The target is an acyl carrier protein from Paenibacillus.

Target sequence: MSEQLKSQLHTLVGEIIEVDDFASDAHLSEELSIDSMMLIEIVARIEQRYQVKVAEELLPQMTSVDAIYSVVSGLLSGESEAAAGASE

Starting nanobody (VHH) sequence: EVQLVESGGGLVQPGGSLRLSCAASGRTSNLYYMGWFRQAPGQEREFVALIYIYDGRTDYSDSAKGRFTISRDNAKNTVYLQMNSLKPEDTGVYFCAAKDIFKKDWDYWGQGTQVTVSS

Predicted complex (target, then binder):
């Protein structure tokens, strides 16, 4: 989950910005020039691929691939919330 | 840096209308939503309305619903607040505000424009 997930997220971000040579701790806005539209697209792809919902209050935390990994890892670890909803 | 400049305030009779404008300039590509707050003397600022930049969704306070309409000119980075059926309790300074998608709170504020509803 950990190393594979981070690699997948790095690739996903790289596809959006059309660059694959960047540090996982590079700031999406300040260093990679990602704007709000691009971040919204990144989030939509994450939600679709991992079947999670990224609440709006989490968006400010998604400032690098490392930070995105932390957010997505937390959402996947929160299966009890999603499982409780699915089970009733 | 984002700069927000409000305009359109003034004195109006009860039942009247005003249209406020807020022009955004600077690094606007990171804005997630823009909106309006107001503050009466001796009161805290209160939320009035917001509009999401990327899809145009809107949200309103209870006091604004049905009377106020927020809209945006996508080409000009300008947000409008159409205020109808104005009441004396709408009196206050109206502030434009904007939120950066990478920040937690409303981080950018205009200087405010005075709205006075009085007979």
């Amino acid at each position: 989950m950990s190393e594979q997930l981070k690699s997948q997220l790095h690739t996903l971000v790289g596809e959006i910005i059309e660059v694959d040579d960047f540090a996982s701790d590079a700031h999406l806005s300040e260093e990679l020039s990602i704007d709000s539209m691009m971040l919204i697209e990144i989030v939509a792809r994450i939600e679709q691929r991992y079947q999670v919902k990224v609440a709006e209050e989490l968006l400010p935390q998604m400032t690098s691939v490392d930070a995105i990994y932390s957010v997505v890892s937390g959402l996947l670890s929160g299966e009890s919330e999603a499982a409780a909803g699915a089970s009733e | 840096e984002v700069q927000l400049v409000e305009s359109g305030g003034g004195l109006v009779q009860p039942g009247g209308s005003l249209r406020l404008s807020c022009a955004a300039s600077g690094r606007t590509s990171n804005l997630y939503y823009m909106g309006w707050f107001r503050q009466a003397p001796g009161q805290e600022r209160e939320f009035v309305a917001l509009i999401y930049i990327y899809d145009g969704r809107t949200d309103y306070s209870d006091s604004a619903k049905g009377r106020f309409t927020i809209s945006r000119d996508n080409a000009k980075n300008t947000v409008y607040l159409q205020m109808n059926s104005l009441k004396p309790e709408d009196t206050g300074v109206y502030f434009c505000a904007a939120k950066d998608i990478f920040k937690k709170d409303w981080d950018y504020w205009g200087q405010g424009t005075q709205v006075t509803v009085s007979s």

None of these binders has been made or assayed; all structures and effects on binding are predictions.

## Variant 1: L31S and Y32N

Combining L31S and Y32N in CDR1 is computed to be strongly unfavorable. In the parent sequence, the backbone of binder L31 hydrogen-bonds to target S36, while binder Y32 lies against target I40, E56 and L59 and hydrogen-bonds to E56. The variant cannot be placed reliably on the target. Losing the aromatic ring is a plausible cause, but the two substitutions are not separated.

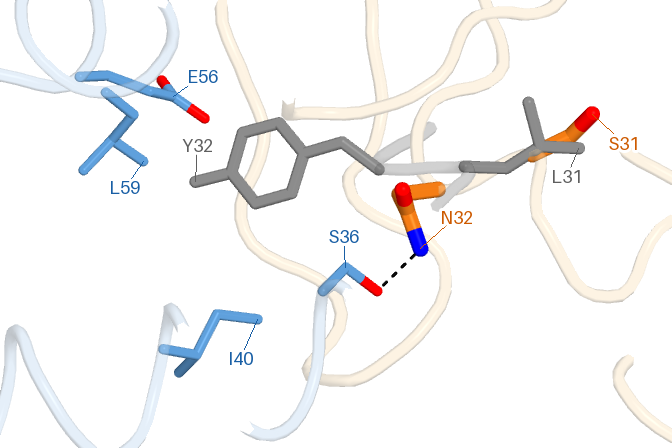
L31S and Y32N near target S36, I40, E56 and L59, with old side chains in gray, new ones in orange and target residues in blue. In every panel, a dashed line is a polar contact in that particular model; a bond that most other predictions lack is treated as absent in the text.

## Variant 2: I101N

I101N in CDR3 is computed to be strongly unfavorable. Binder I101 sits against target S36, L39, I40 and L59, a mostly hydrophobic helical surface. With asparagine, no dependable binding mode emerges, probably because a polar amide is costly to bury there.

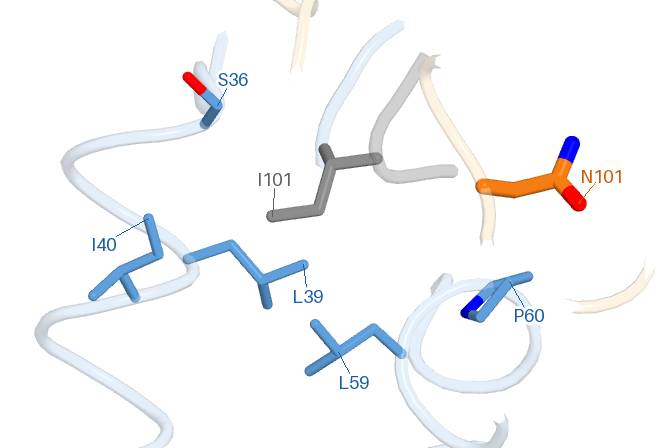
I101N laid onto the parent's pose, with target S36, L39, I40, L59 and P60.

## Variant 3: N30F

The CDR1 substitution N30F is computed to be unfavorable. Binder N30 hydrogen-bonds to target S29, which a phenylalanine side chain cannot do. That loss may help explain why the variant's placement is uncertain. The starting design remains the parent sequence.

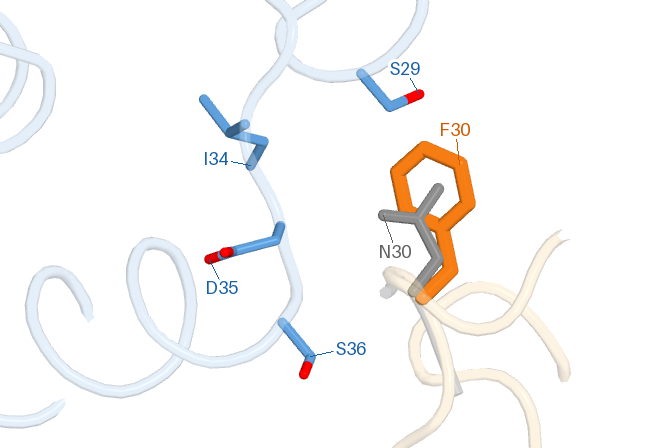
N30F with target S29, I34, D35 and S36.

## Variant 4: F102W

F102W in CDR3 is computed to be favorable and becomes part of the parent sequence. The phenylalanine contacts target L28, S29 and L39. Tryptophan gives up L28, keeps S29 and L39, and extends to target I34, D35, P60 and T63. It also hydrogen-bonds to the backbone of target M62. The larger ring and its NH donor appear to suit this loop-lined site, even though binder Y52 loses its hydrogen bond to target E56.

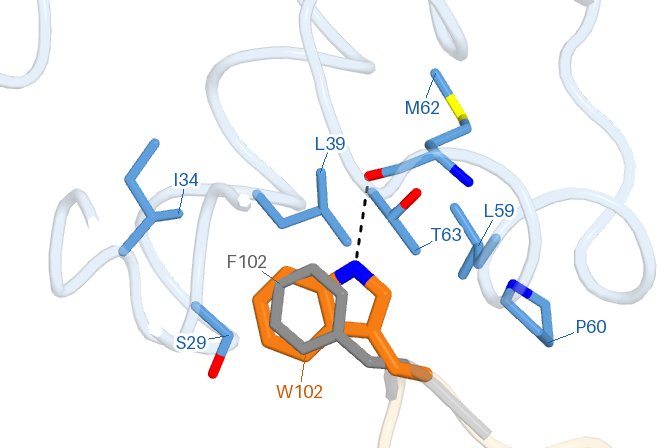
F102W among target S29, I34, L39, L59, P60, M62 and T63.

## Variant 5: S29L and Y54F

Together, S29L in CDR1 and Y54F in CDR2 are computed to be strongly unfavorable. Binder S29 uses its backbone to hydrogen-bond with target S36, and binder Y54 rests on target I40. The variant has no well-defined pose. A bulky leucine might disturb the backbone pairing, but an effect of removing the tyrosine hydroxyl cannot be excluded.

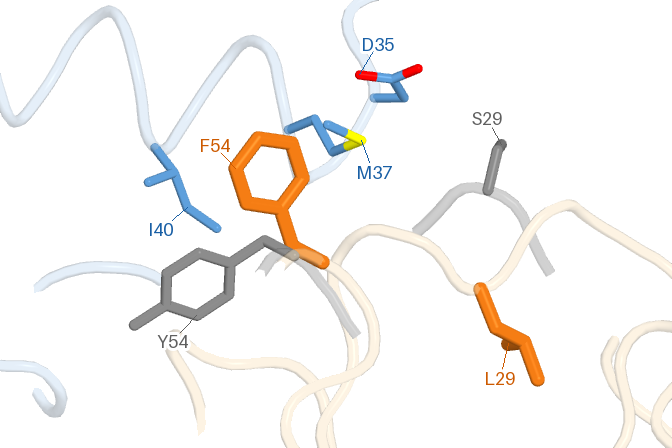
S29L and Y54F laid onto the parent's pose, with target D35, M37 and I40.

## Variant 6: W102Y

The computed effect of W102Y is unfavorable. Tyrosine still contacts target S29, L39 and T63, but loses the packing against I34, D35 and P60. Its hydrogen bond goes to the backbone of target I34 instead of M62. The replacement bond apparently does not make up for the smaller ring.

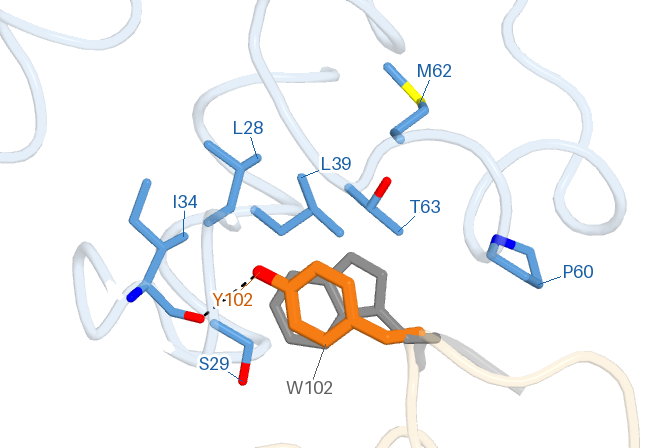
W102Y with target L28, S29, I34, L39, P60, M62 and T63.

## Variant 7: Y54I

Y54I is computed to be neutral and is not kept. Isoleucine exchanges the tyrosine's contact with target I40 for contacts with target S36 and M37, and binder N30 gains a backbone hydrogen bond to S36. The gains and losses seem to balance, suggesting that position 54 does not strictly need a ring.

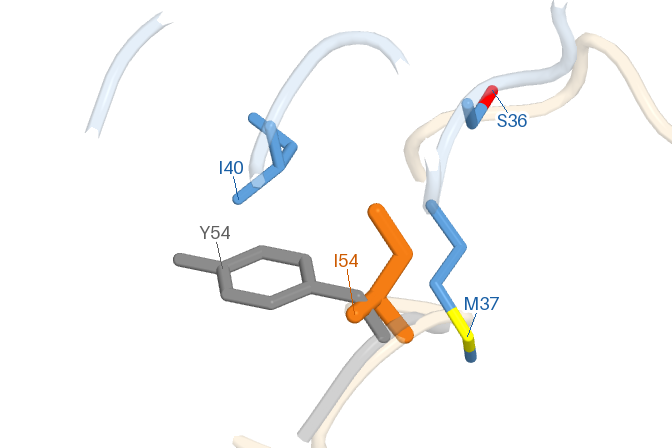
Y54I beside target S36, M37 and I40.

## Variant 8: S29N

Essentially no change is computed for S29N, so the parent sequence keeps serine. Asparagine preserves the backbone hydrogen bonds to target S36, which may be why it is tolerated, and adds contact with target D35. Meanwhile, binder W102 shifts from target I34 and P60 toward L28 and M62 and loses its hydrogen bond to the M62 backbone.

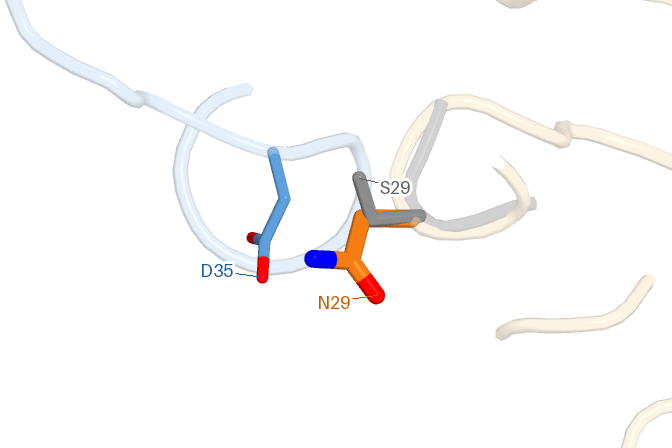
Binder substitution S29N beside target D35.

## Variant 9: Y33E

Y33E in CDR1 is computed to be unfavorable. Binder Y33 only grazes target E56. Glutamate puts a negative charge close to that carboxylate, so repulsion is the likely cost.

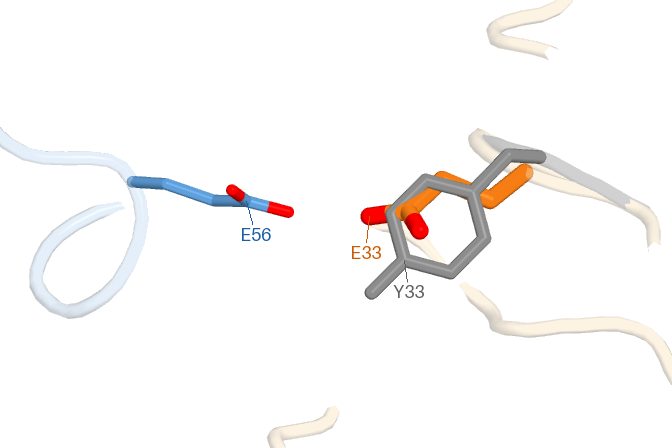
Y33E with target E56.

## Variant 10: K99Q and K104T

The CDR3 pair K99Q and K104T is computed to be unfavorable. Neither residue at binder position 99 makes a consistent target contact, and T104 meets target P60 as the lysine does. Binder Y54 gains contact with target M37, and binder R57 gains a salt bridge to target E56, so the contacts do not explain the result. Removing positive charge may weaken the predicted attraction to this acidic target.

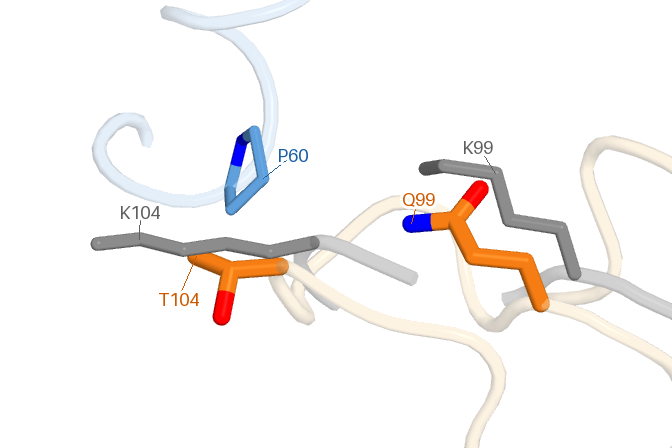
K99Q and K104T with target P60.

## Variant 11: Y32H and Y33K

Y32H with Y33K is computed to be favorable, and both enter the parent sequence. Binder H32 keeps contact with target E56 but no longer reaches I40 or L59. Binder K33 turns a marginal contact with E56 into a salt bridge. Elsewhere, binder Y52 now lies against E56 and hydrogen-bonds to it, and binder Y54 reaches target M37. Charge pairing fits the opposite result for Y33E, although neither substitution can be credited alone.

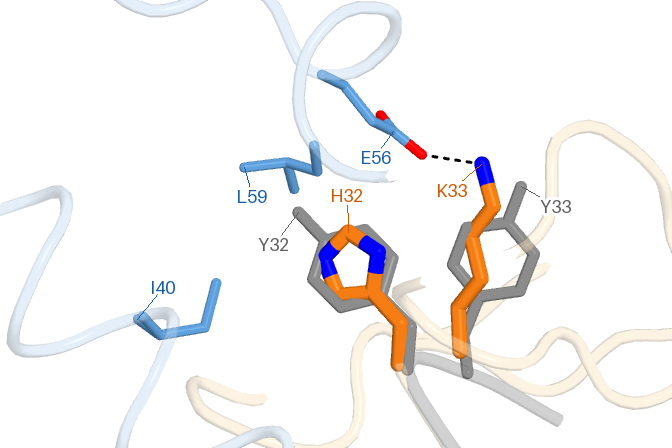
Y32H and Y33K with target I40, E56 and L59.

## Variant 12: I101L and K103L

A strongly unfavorable effect is computed for I101L with K103L in CDR3. In the parent sequence, I101 fits against target S36, L39, I40 and L59, while K103 just brushes target P60. The variant yields no trustworthy pose. The patch may need isoleucine's particular branching, or the lost positive charge may matter; the pair leaves this open.

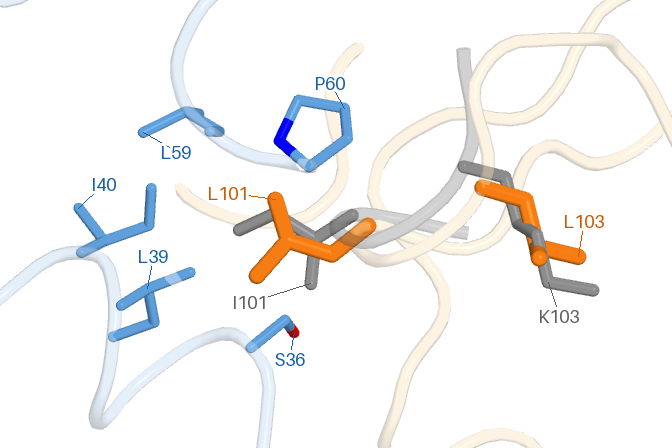
I101L and K103L with target S36, L39, I40, L59 and P60.

## Variant 13: K33R

K33R is computed to be strongly unfavorable. Binder K33 forms a salt bridge with target E56, whereas the arginine variant cannot be positioned with confidence. Positive charge alone therefore seems insufficient, perhaps because the larger guanidinium group fits poorly where binder H32 and Y52 also meet E56.

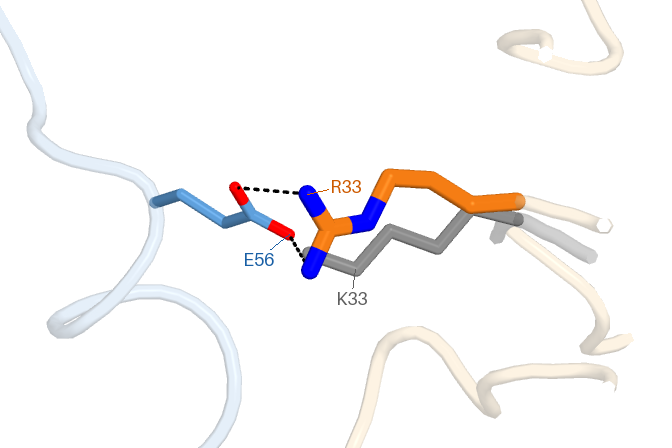
K33R with target E56.

## Variant 14: W102L

For W102L, the computed effect is strongly unfavorable. Tryptophan spans target S29, I34, D35, L39, P60 and T63 and hydrogen-bonds to the M62 backbone. With leucine, the binding mode is unresolved. Its side chain cannot donate that bond and is probably too small to cover the site.

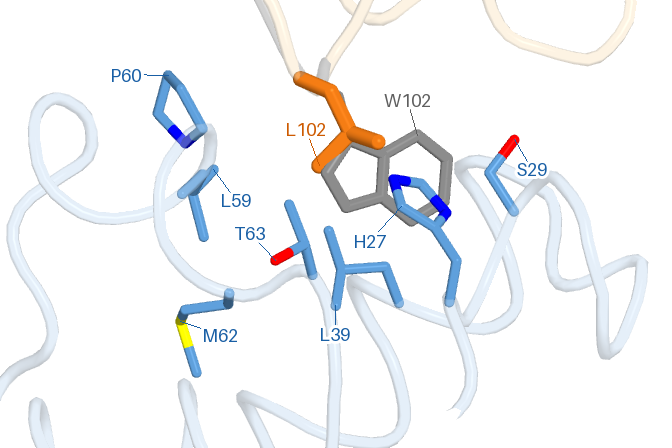
W102L laid onto the parent's pose, with target H27, S29, L39, L59, P60, M62 and T63.

## Variant 15: N30E

N30E is computed to be unfavorable. Both asparagine and glutamate hydrogen-bond to target S29, so the direct contact offers no explanation. Added negative charge near target D35 is one possible cost.

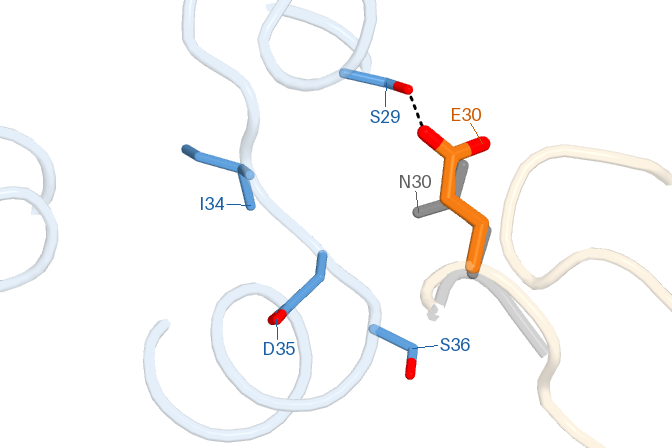
N30E with target S29, I34, D35 and S36.

## Variant 16: Y54H

Y54H in CDR2 is computed to be favorable and is carried into the parent sequence. Histidine contacts target M37 and I40, just as tyrosine does, so the contacts do not reveal the reason. The smaller polar ring may sit more comfortably against this helix.

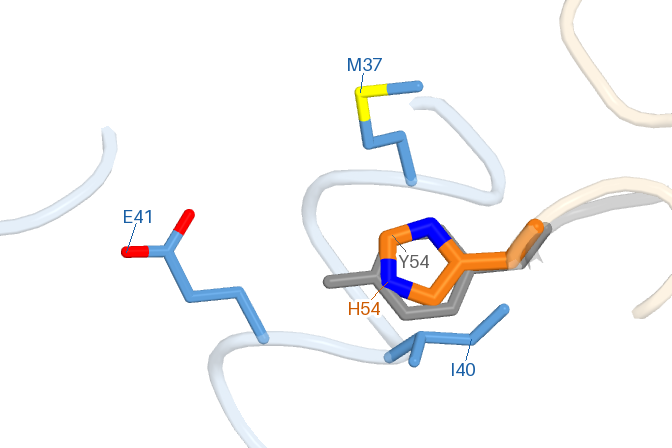
Y54H with target M37, I40 and E41.

## Variant 17: W102Y

In the current parent sequence, W102Y is computed to be strongly unfavorable. Binder W102 contacts target S29, I34, L39 and T63. The variant adopts a different pose, with Y102 against target V19 and L32. This suggests that tryptophan helps set the binder's orientation, and that the cost of replacing it depends on the rest of the sequence.

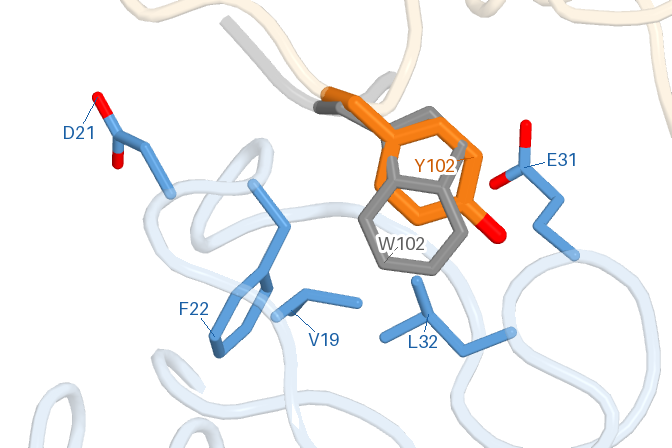
W102Y with the parent binder laid onto the variant's pose, showing target V19, D21, F22, E31 and L32.

## Variant 18: Y52R and H54Y

Pairing Y52R with H54Y in CDR2 is computed to be strongly unfavorable. Binder Y52 lies against target E56 and hydrogen-bonds to it, whereas arginine hardly reaches E56 despite its complementary charge. Binder H32 gains a hydrogen bond to E56, and position 54 keeps its contacts with target M37 and I40. H54Y undoes a favorable substitution, and losing the Y52 contacts probably adds to the cost.

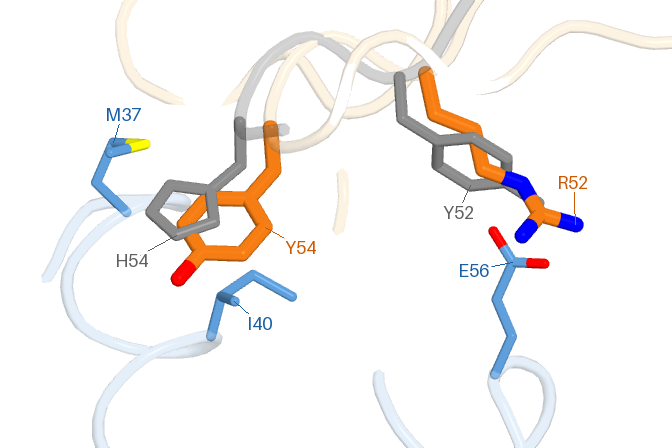
Y52R and H54Y with target M37, I40 and E56.

## Resulting design

The best design carries Y32H, Y33K, Y54H and F102W. It is computed to be far more favorable than the start, with moderate confidence in the predicted interface.

Final sequence: EVQLVESGGGLVQPGGSLRLSCAASGRTSNLHKMGWFRQAPGQEREFVALIYIHDGRTDYSDSAKGRFTISRDNAKNTVYLQMNSLKPEDTGVYFCAAKDIWKKDWDYWGQGTQVTVSS

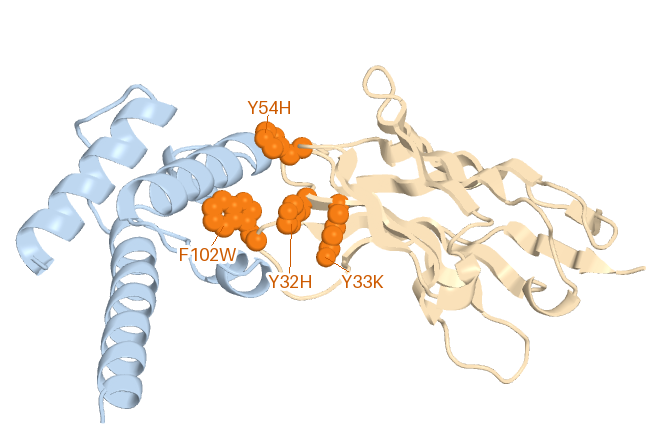
The final complex, with the target in pale blue, the binder in pale orange and side chains that differ from the start as orange spheres.

## What the predictions favor

In CDR3, the predictions favor isoleucine at binder position 101, against the hydrophobic patch of target L39, I40 and L59. At 102 they favor tryptophan over phenylalanine, tyrosine or leucine, covering target S29, I34, L39 and T63. Binder K104 rests nearby on target P60.

Around target E56, the favored arrangement is a salt bridge from binder K33, a hydrogen bond from Y52 and contact from H32. Histidine is the preferred residue tried at binder position 54, against target M37 and I40. Binder residues 29 and 31 hold target S36 through their backbones, with serine or asparagine acceptable at 29.

The predictions argue against a polar amide at binder position 101, smaller side chains at 102, phenylalanine at 30, glutamate at 30 or 33, and arginine in place of K33. Variants that remove CDR3 lysines also fare worse, though only paired substitutions support this. Overall, this acidic target appears to prefer closely fitted hydrophobic side chains, supported by positive charge of a suitable shape.